Reshaping a nanobody against ribosomal protein eS6

The surface that this nanobody covered was made of loops, in which aromatic side chains lay alongside glycines, small polar residues and positive charges. It belonged to archaeal eS6, a protein of the small ribosomal subunit.

The target sequence: MVSFKLVIGSKDGKCVQKEVQEPEAKTLLGKKIGDMISGDHLGFAGYEFQITGGSDYCGFPMRKDIEGFSRKKILAVEAIGLRKKAKGVRTRKTICGNTIHPKISQVNLKITKEGKEPIVAPPKTEEKK

The starting nanobody: QVQLQESGGGLVQAGGSLRLSCAVSGSSYLPMLMDWYRQAPGKQRELVASLFELGWTWYADSVKGRFTITRDNAKNTVYLQMNSLKPEDTAVYYCHAEYEDEPDPRITYDYWGQGTQVTVSS

We number residues sequentially along each chain, without an antibody scheme. All structures and effects on binding here were computed rather than measured, and may be mistaken. Each variant was compared with the parent sequence, meaning the best design up to that point, and every mutation was in the nanobody.

1. We begin in CDR1 with S28I/L30I, where neither Ser28 nor Leu30 had a steady contact with the target. The pair was predicted to be harmless, with no gain either, and the parent sequence stayed. The isoleucines made no steady contact, so the added hydrophobic surface presumably had nothing to cover.

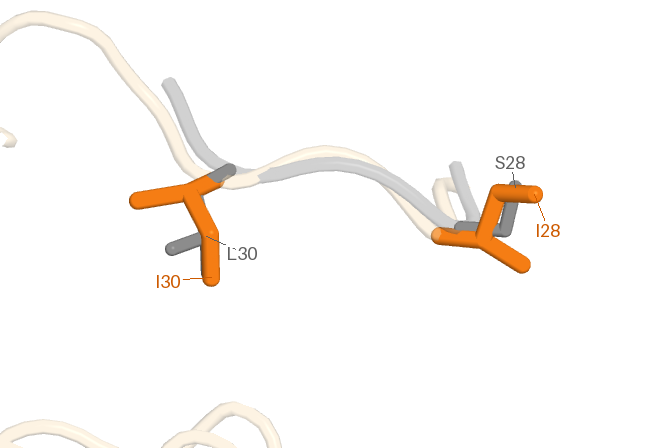
S28I/L30I, with old side chains in gray and new ones in orange; target residues, blue in these close-ups, are too distant to appear. Throughout, dashed lines are the polar contacts of just the one model drawn; only those that persist from model to model count as bonds in the text.

2. E53D shortened an acidic CDR2 residue that only grazed the target's Lys103. This mutation was expected to enhance affinity, and it entered the parent sequence. Asp53 formed a salt bridge with that lysine, probably because the shorter side chain held the same charge in a better place.

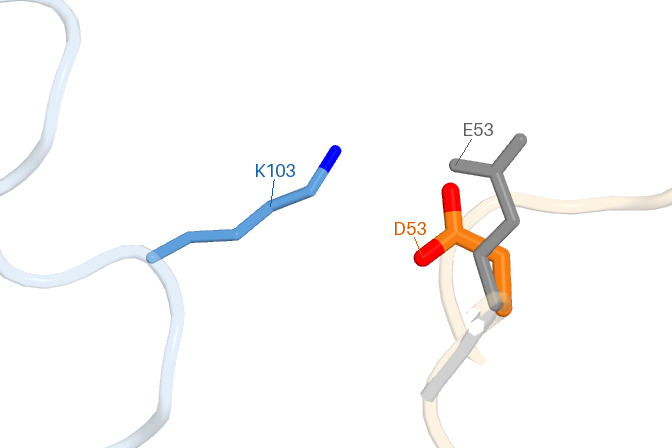
E53D beside the target's Lys103.

3. Next came L33Y/I107R. Leu33 in CDR1 rested against the target's Phe69 and Ser70, while Ile107 in CDR3 brushed its Arg71. The variant was predicted to be very harmful and was dropped. Tyr33 hydrogen-bonded to Ser70 but left Phe69, and Arg107 remained marginal. The nanobody's Met32, Glu98 and Pro105 also lost packing. Either a bulky ring or a positive charge near Arg71 could have been responsible.

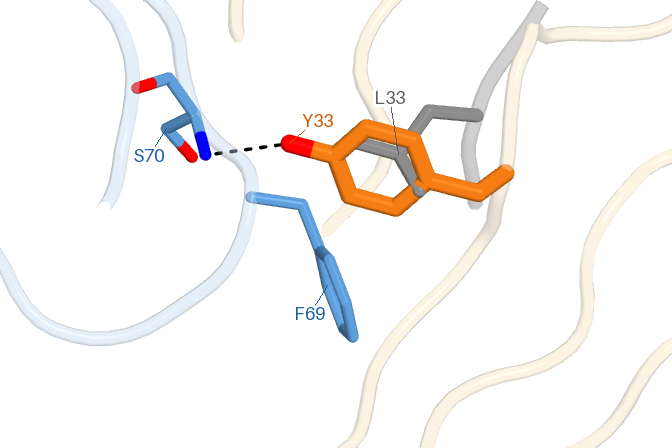
L33Y with the target's Phe69 and Ser70.

4. In W58Y/T108A, CDR2 gave up a tryptophan lying against the target's Phe69, and CDR3 a threonine lying against its Arg71. Together they were expected to reduce affinity, so neither was kept. Tyr58 touched the target's Gly30 and Thr99 as well as Phe69, whereas Ala108 hardly reached Arg71. That lost packing may have mattered, but the two effects could not be separated.

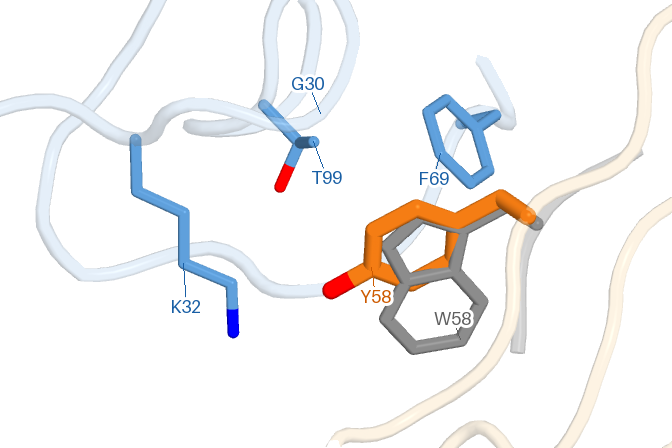
W58Y among the target's Gly30, Lys32, Phe69 and Thr99.

5. R106Y replaced a CDR3 arginine that lay against the target's Cys58 and Phe60, hydrogen-bonded to the Cys58 backbone, and bonded through its own backbone to Arg71. The prediction was that this would be harmful, and Arg106 stayed. Tyrosine preserved the packing but neither hydrogen bond, suggesting that covering this patch was not enough.

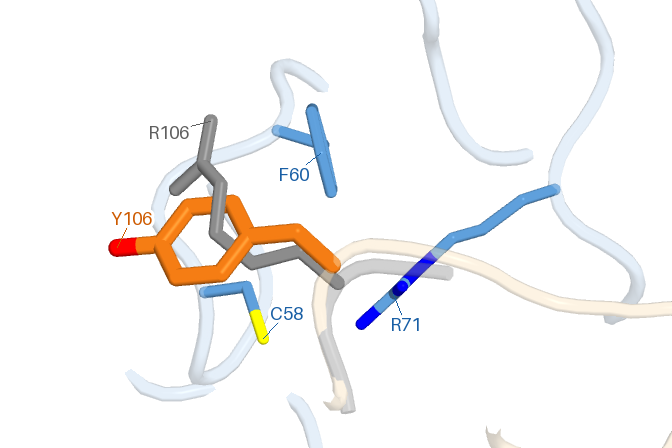
R106Y with the target's Cys58, Phe60 and Arg71.

6. F52Y/W58N altered two CDR2 aromatics. Both touched the target's Phe69, and Phe52 also met its His101. This variant was expected to reduce affinity sharply and was discarded. It gave no reliable bound arrangement, so there were no new contacts to read. Making both neighbors of Phe69 more polar may have undermined a hydrophobic cluster.

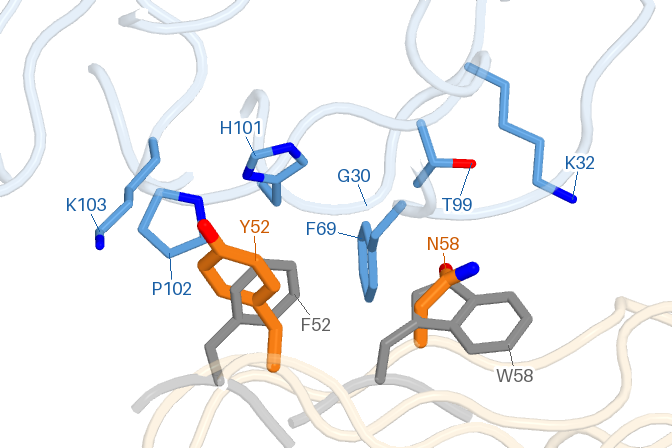
F52Y/W58N with target residues including Phe69, Thr99 and His101.

7. Now consider W56I. In CDR2, Trp56 spread across the target's Leu29, Gly30, Phe69, His101 and Pro102. The mutation was predicted to be harmful and was not retained. Ile56 missed Gly30 and His101, and although some contacts appeared elsewhere, the salt bridge from the nanobody's Asp53 disappeared. A compact, branched side chain apparently could not span what the broad indole ring had covered.

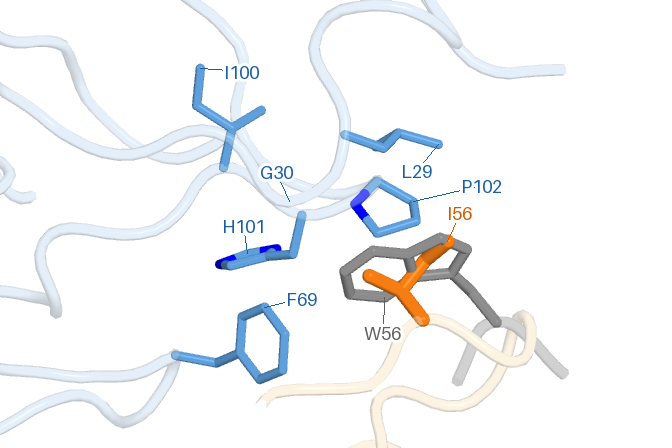
W56I with target residues including Leu29, Gly30, Phe69, His101 and Pro102.

8. L54D put an acid in place of a CDR2 leucine that had no steady target contact. The change was expected to enhance affinity and joined Asp53 in the parent sequence. Asp54 settled against the target's Pro102, while the nanobody's Glu100 lost its salt bridge to the target's Lys103. Negative charge may have suited this basic neighborhood, though Asp54 made no salt bridge itself.

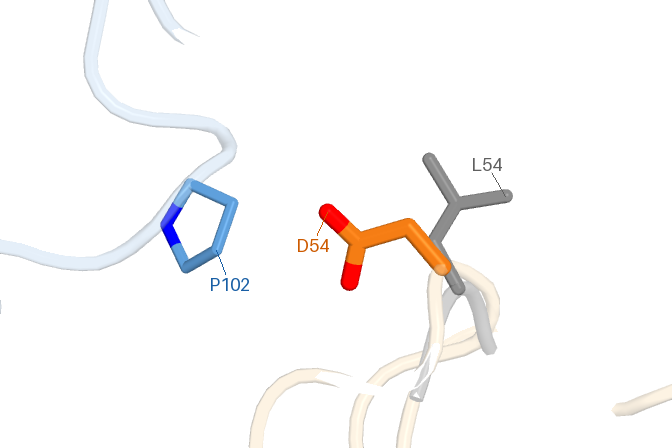
L54D next to the target's Pro102.

9. Y99W enlarged a CDR3 aromatic that had no lasting contact with the target. The predicted effect was neutral, and tyrosine was retained. Trp99 found no partner either. The salt bridge between the nanobody's Glu100 and the target's Lys103 returned, without evident benefit.

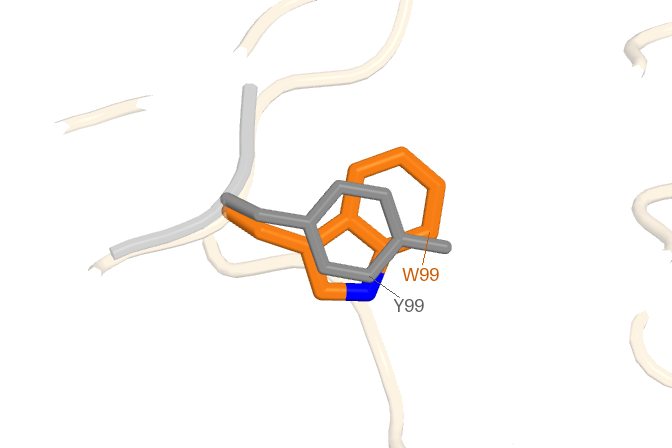
Y99W, with no target residue close enough to draw.

10. With S50L we turn to a small CDR2 residue that sat against the target's Phe69. Leucine here was predicted to be very harmful, and the parent sequence stood. Leu50 still touched Phe69, but the nanobody's Leu33 lost that ring and its Glu98 lost the target's Ser70. The extra bulk probably crowded Phe69 out of its place.

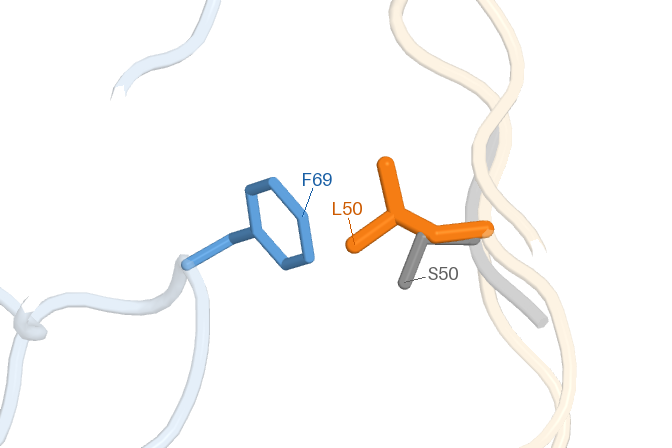
S50L against the target's Phe69.

11. W58M exchanged the nanobody's Trp58, which lay on the target's Phe69, for a flexible hydrophobic chain. A large drop in affinity was expected, so it was rejected. Met58 reached the target's Gly30, Phe69 and Thr99, and the contacts alone did not explain the loss. Perhaps a rigid, flat ring supported Phe69 better.

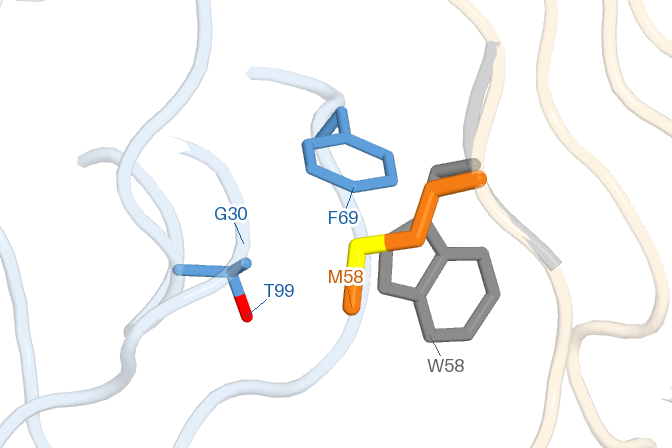
W58M with the target's Gly30, Phe69 and Thr99.

12. W56F put a smaller aromatic where Trp56 bridged the target's Leu29, Gly30, Phe69, His101 and Pro102. It was predicted to be strongly harmful, and tryptophan remained. Phe56 lost only Gly30, while the salt bridge to the target's Lys103 passed from the nanobody's Asp53 to its Glu100. Aromatic character alone seemed insufficient, but the contacts did not show why this fared worse than isoleucine.

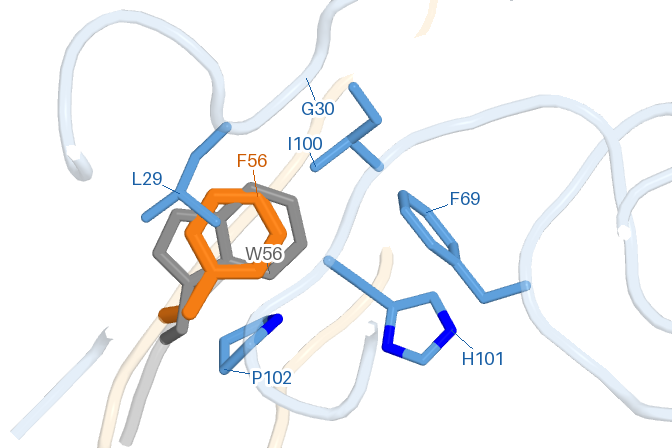
W56F with target residues including Leu29, Gly30, Phe69, His101 and Pro102.

13. Y29R/P103Y changed the nanobody's Tyr29 in CDR1 and Pro103 in CDR3, neither in steady contact with the target. The variant was predicted to be helpful and became the parent sequence. Neither new residue made a steady contact, which left the gain unexplained. An effect on loop shape was possible, and neither mutation could be credited alone.

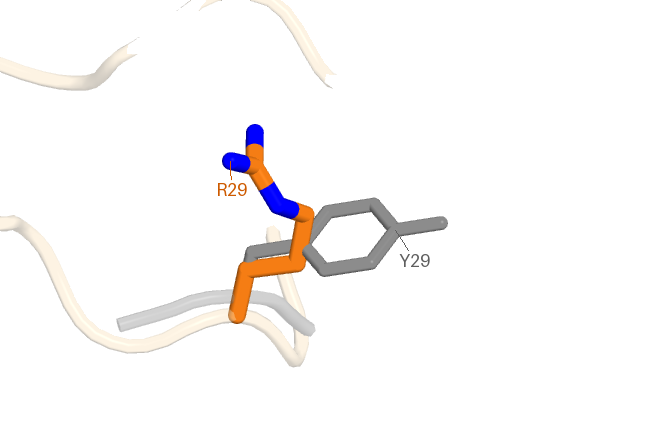
Y29R, with no target residue near enough to show.

14. W58F trimmed the nanobody's Trp58, against the target's Phe69, to a single ring. This was predicted to be harmless but no better, so the parent sequence was unchanged. Phe58 touched the target's Gly30, Phe69 and Thr99, while the nanobody's Leu33 slipped off Ser70. Methionine had reached the same partners, so the difference probably lay in having an aromatic ring.

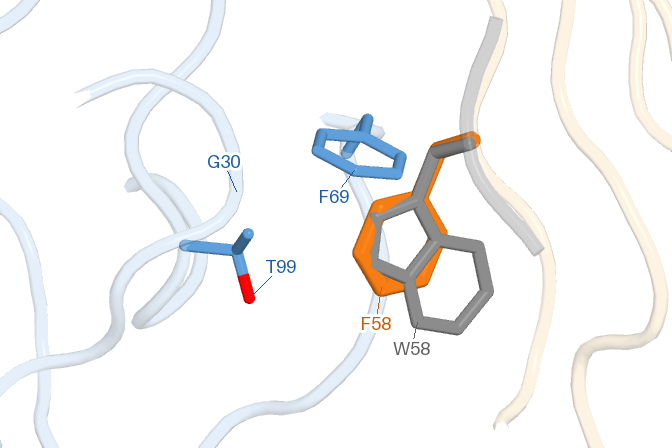
W58F with the target's Gly30, Phe69 and Thr99.

15. T108W placed a large ring where the nanobody's Thr108 leaned on the target's Arg71. It was expected to reduce affinity and was set aside. Trp108 extended over the target's Arg71, Lys72, Lys73 and Thr94. The nanobody's Glu100 gained a salt bridge to Arg71 but lost its packing on the target's Tyr57, and Arg106 lost its backbone hydrogen bond to Arg71. The wider coverage seemed to cost CDR3 its fit.

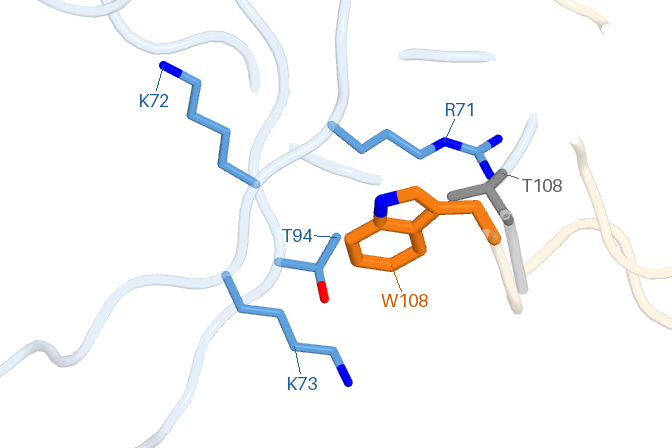
T108W with the target's Arg71, Lys72, Lys73 and Thr94.

16. W56L brought leucine to the site where Trp56 covered the target's Leu29, Gly30, Phe69, His101 and Pro102. Affinity was expected to fall, and the mutation was not adopted. Leu56 missed Gly30 and Pro102. Other contacts were reshuffled, with the nanobody's framework Leu47 leaving Phe69. Like isoleucine and phenylalanine, leucine appeared too small to span this patch.

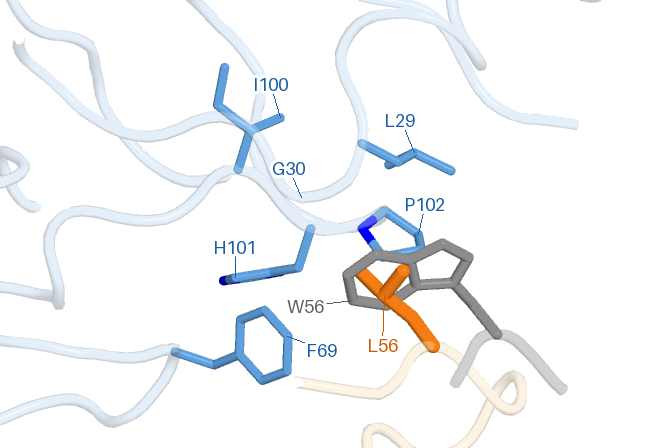
W56L with target residues including Leu29, Gly30, Phe69, His101 and Pro102.

17. S50I/R106A combined a change at Ser50, beside the target's Phe69, with one at Arg106, which lay on its Cys58 and Phe60 and made a backbone hydrogen bond to its Arg71. The combination was predicted to be very harmful and was abandoned. Both new residues kept the packing, but that hydrogen bond vanished and the nanobody's Leu33 lost Phe69 and Ser70. This echoed the earlier single mutations at both positions, so either could have contributed.

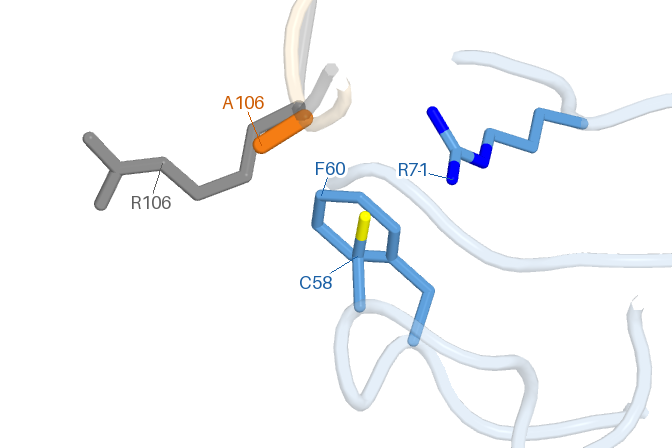
R106A with the target's Cys58, Phe60 and Arg71.

18. D53W/W56V moved the tryptophan within CDR2. Asp53 by now only skimmed the target's Lys103, while Trp56 still spanned the patch from its Leu29 to its Pro102. The variant was expected to reduce affinity greatly and was not kept. Trp53 lay against Lys103, but Val56 held only Leu29 and Pro102, and the nanobody's Arg106 lost its backbone hydrogen bond. Shrinking position 56 was a plausible cause, though losing the acid may also have mattered.

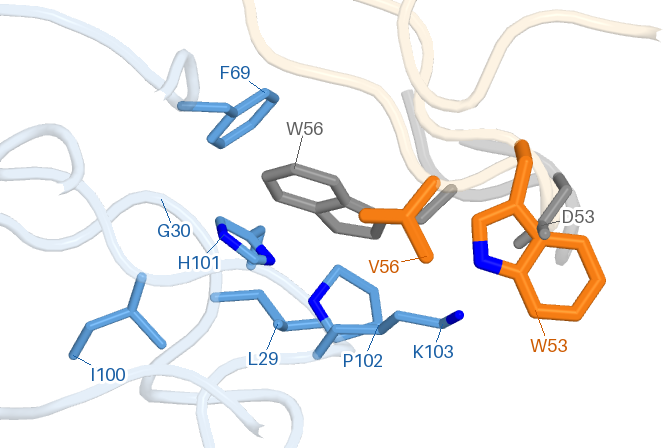
D53W/W56V with target residues including Leu29, Phe69, Pro102 and Lys103.

The best design overall came from variant 13 and carried Y29R/E53D/L54D/P103Y. Its predicted binding was far better than that of the starting nanobody, and its interface was modelled with confidence.

The final sequence: QVQLQESGGGLVQAGGSLRLSCAVSGSSRLPMLMDWYRQAPGKQRELVASLFDDGWTWYADSVKGRFTITRDNAKNTVYLQMNSLKPEDTAVYYCHAEYEDEYDPRITYDYWGQGTQVTVSS

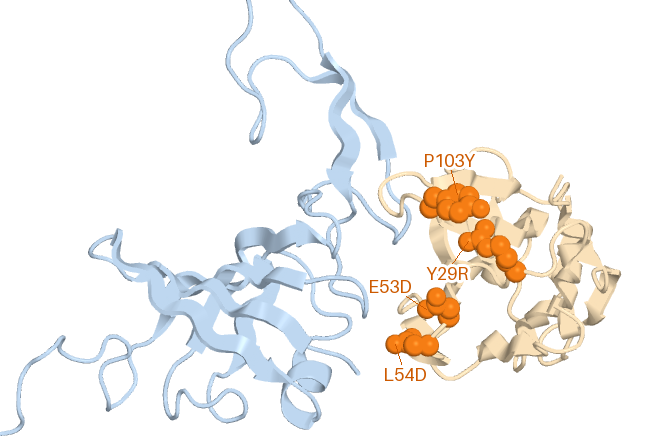
The final complex, with the target in pale blue, the nanobody in pale orange and side chains that differ from the start as orange spheres.

So what did this target want? The predictions favored enclosing its Phe69 with the nanobody's Leu33, Leu47, Phe52, a small serine at 50, and tryptophan or phenylalanine at 58. At nanobody position 56, they favored tryptophan over every replacement tried, probably because it alone reached all the way across Gly30, His101 and Pro102.

In CDR3, they favored keeping Arg106 on the target's Cys58 and Phe60, with its backbone bonded to Arg71, and the modest Thr108 beside that arginine. The nanobody's Glu100 and Pro105 also made hydrogen bonds, to the target's Tyr57 and Arg71 respectively, but were never varied. Near the target's Pro102 and Lys103, aspartates at nanobody positions 53 and 54 were preferred, although no steady salt bridge remained in the final model.

The predictions argued against adding bulk at nanobody positions 50 and 108, shrinking Trp56, removing the ring at 58, or giving up CDR3's backbone hydrogen bonding for a wider contact surface.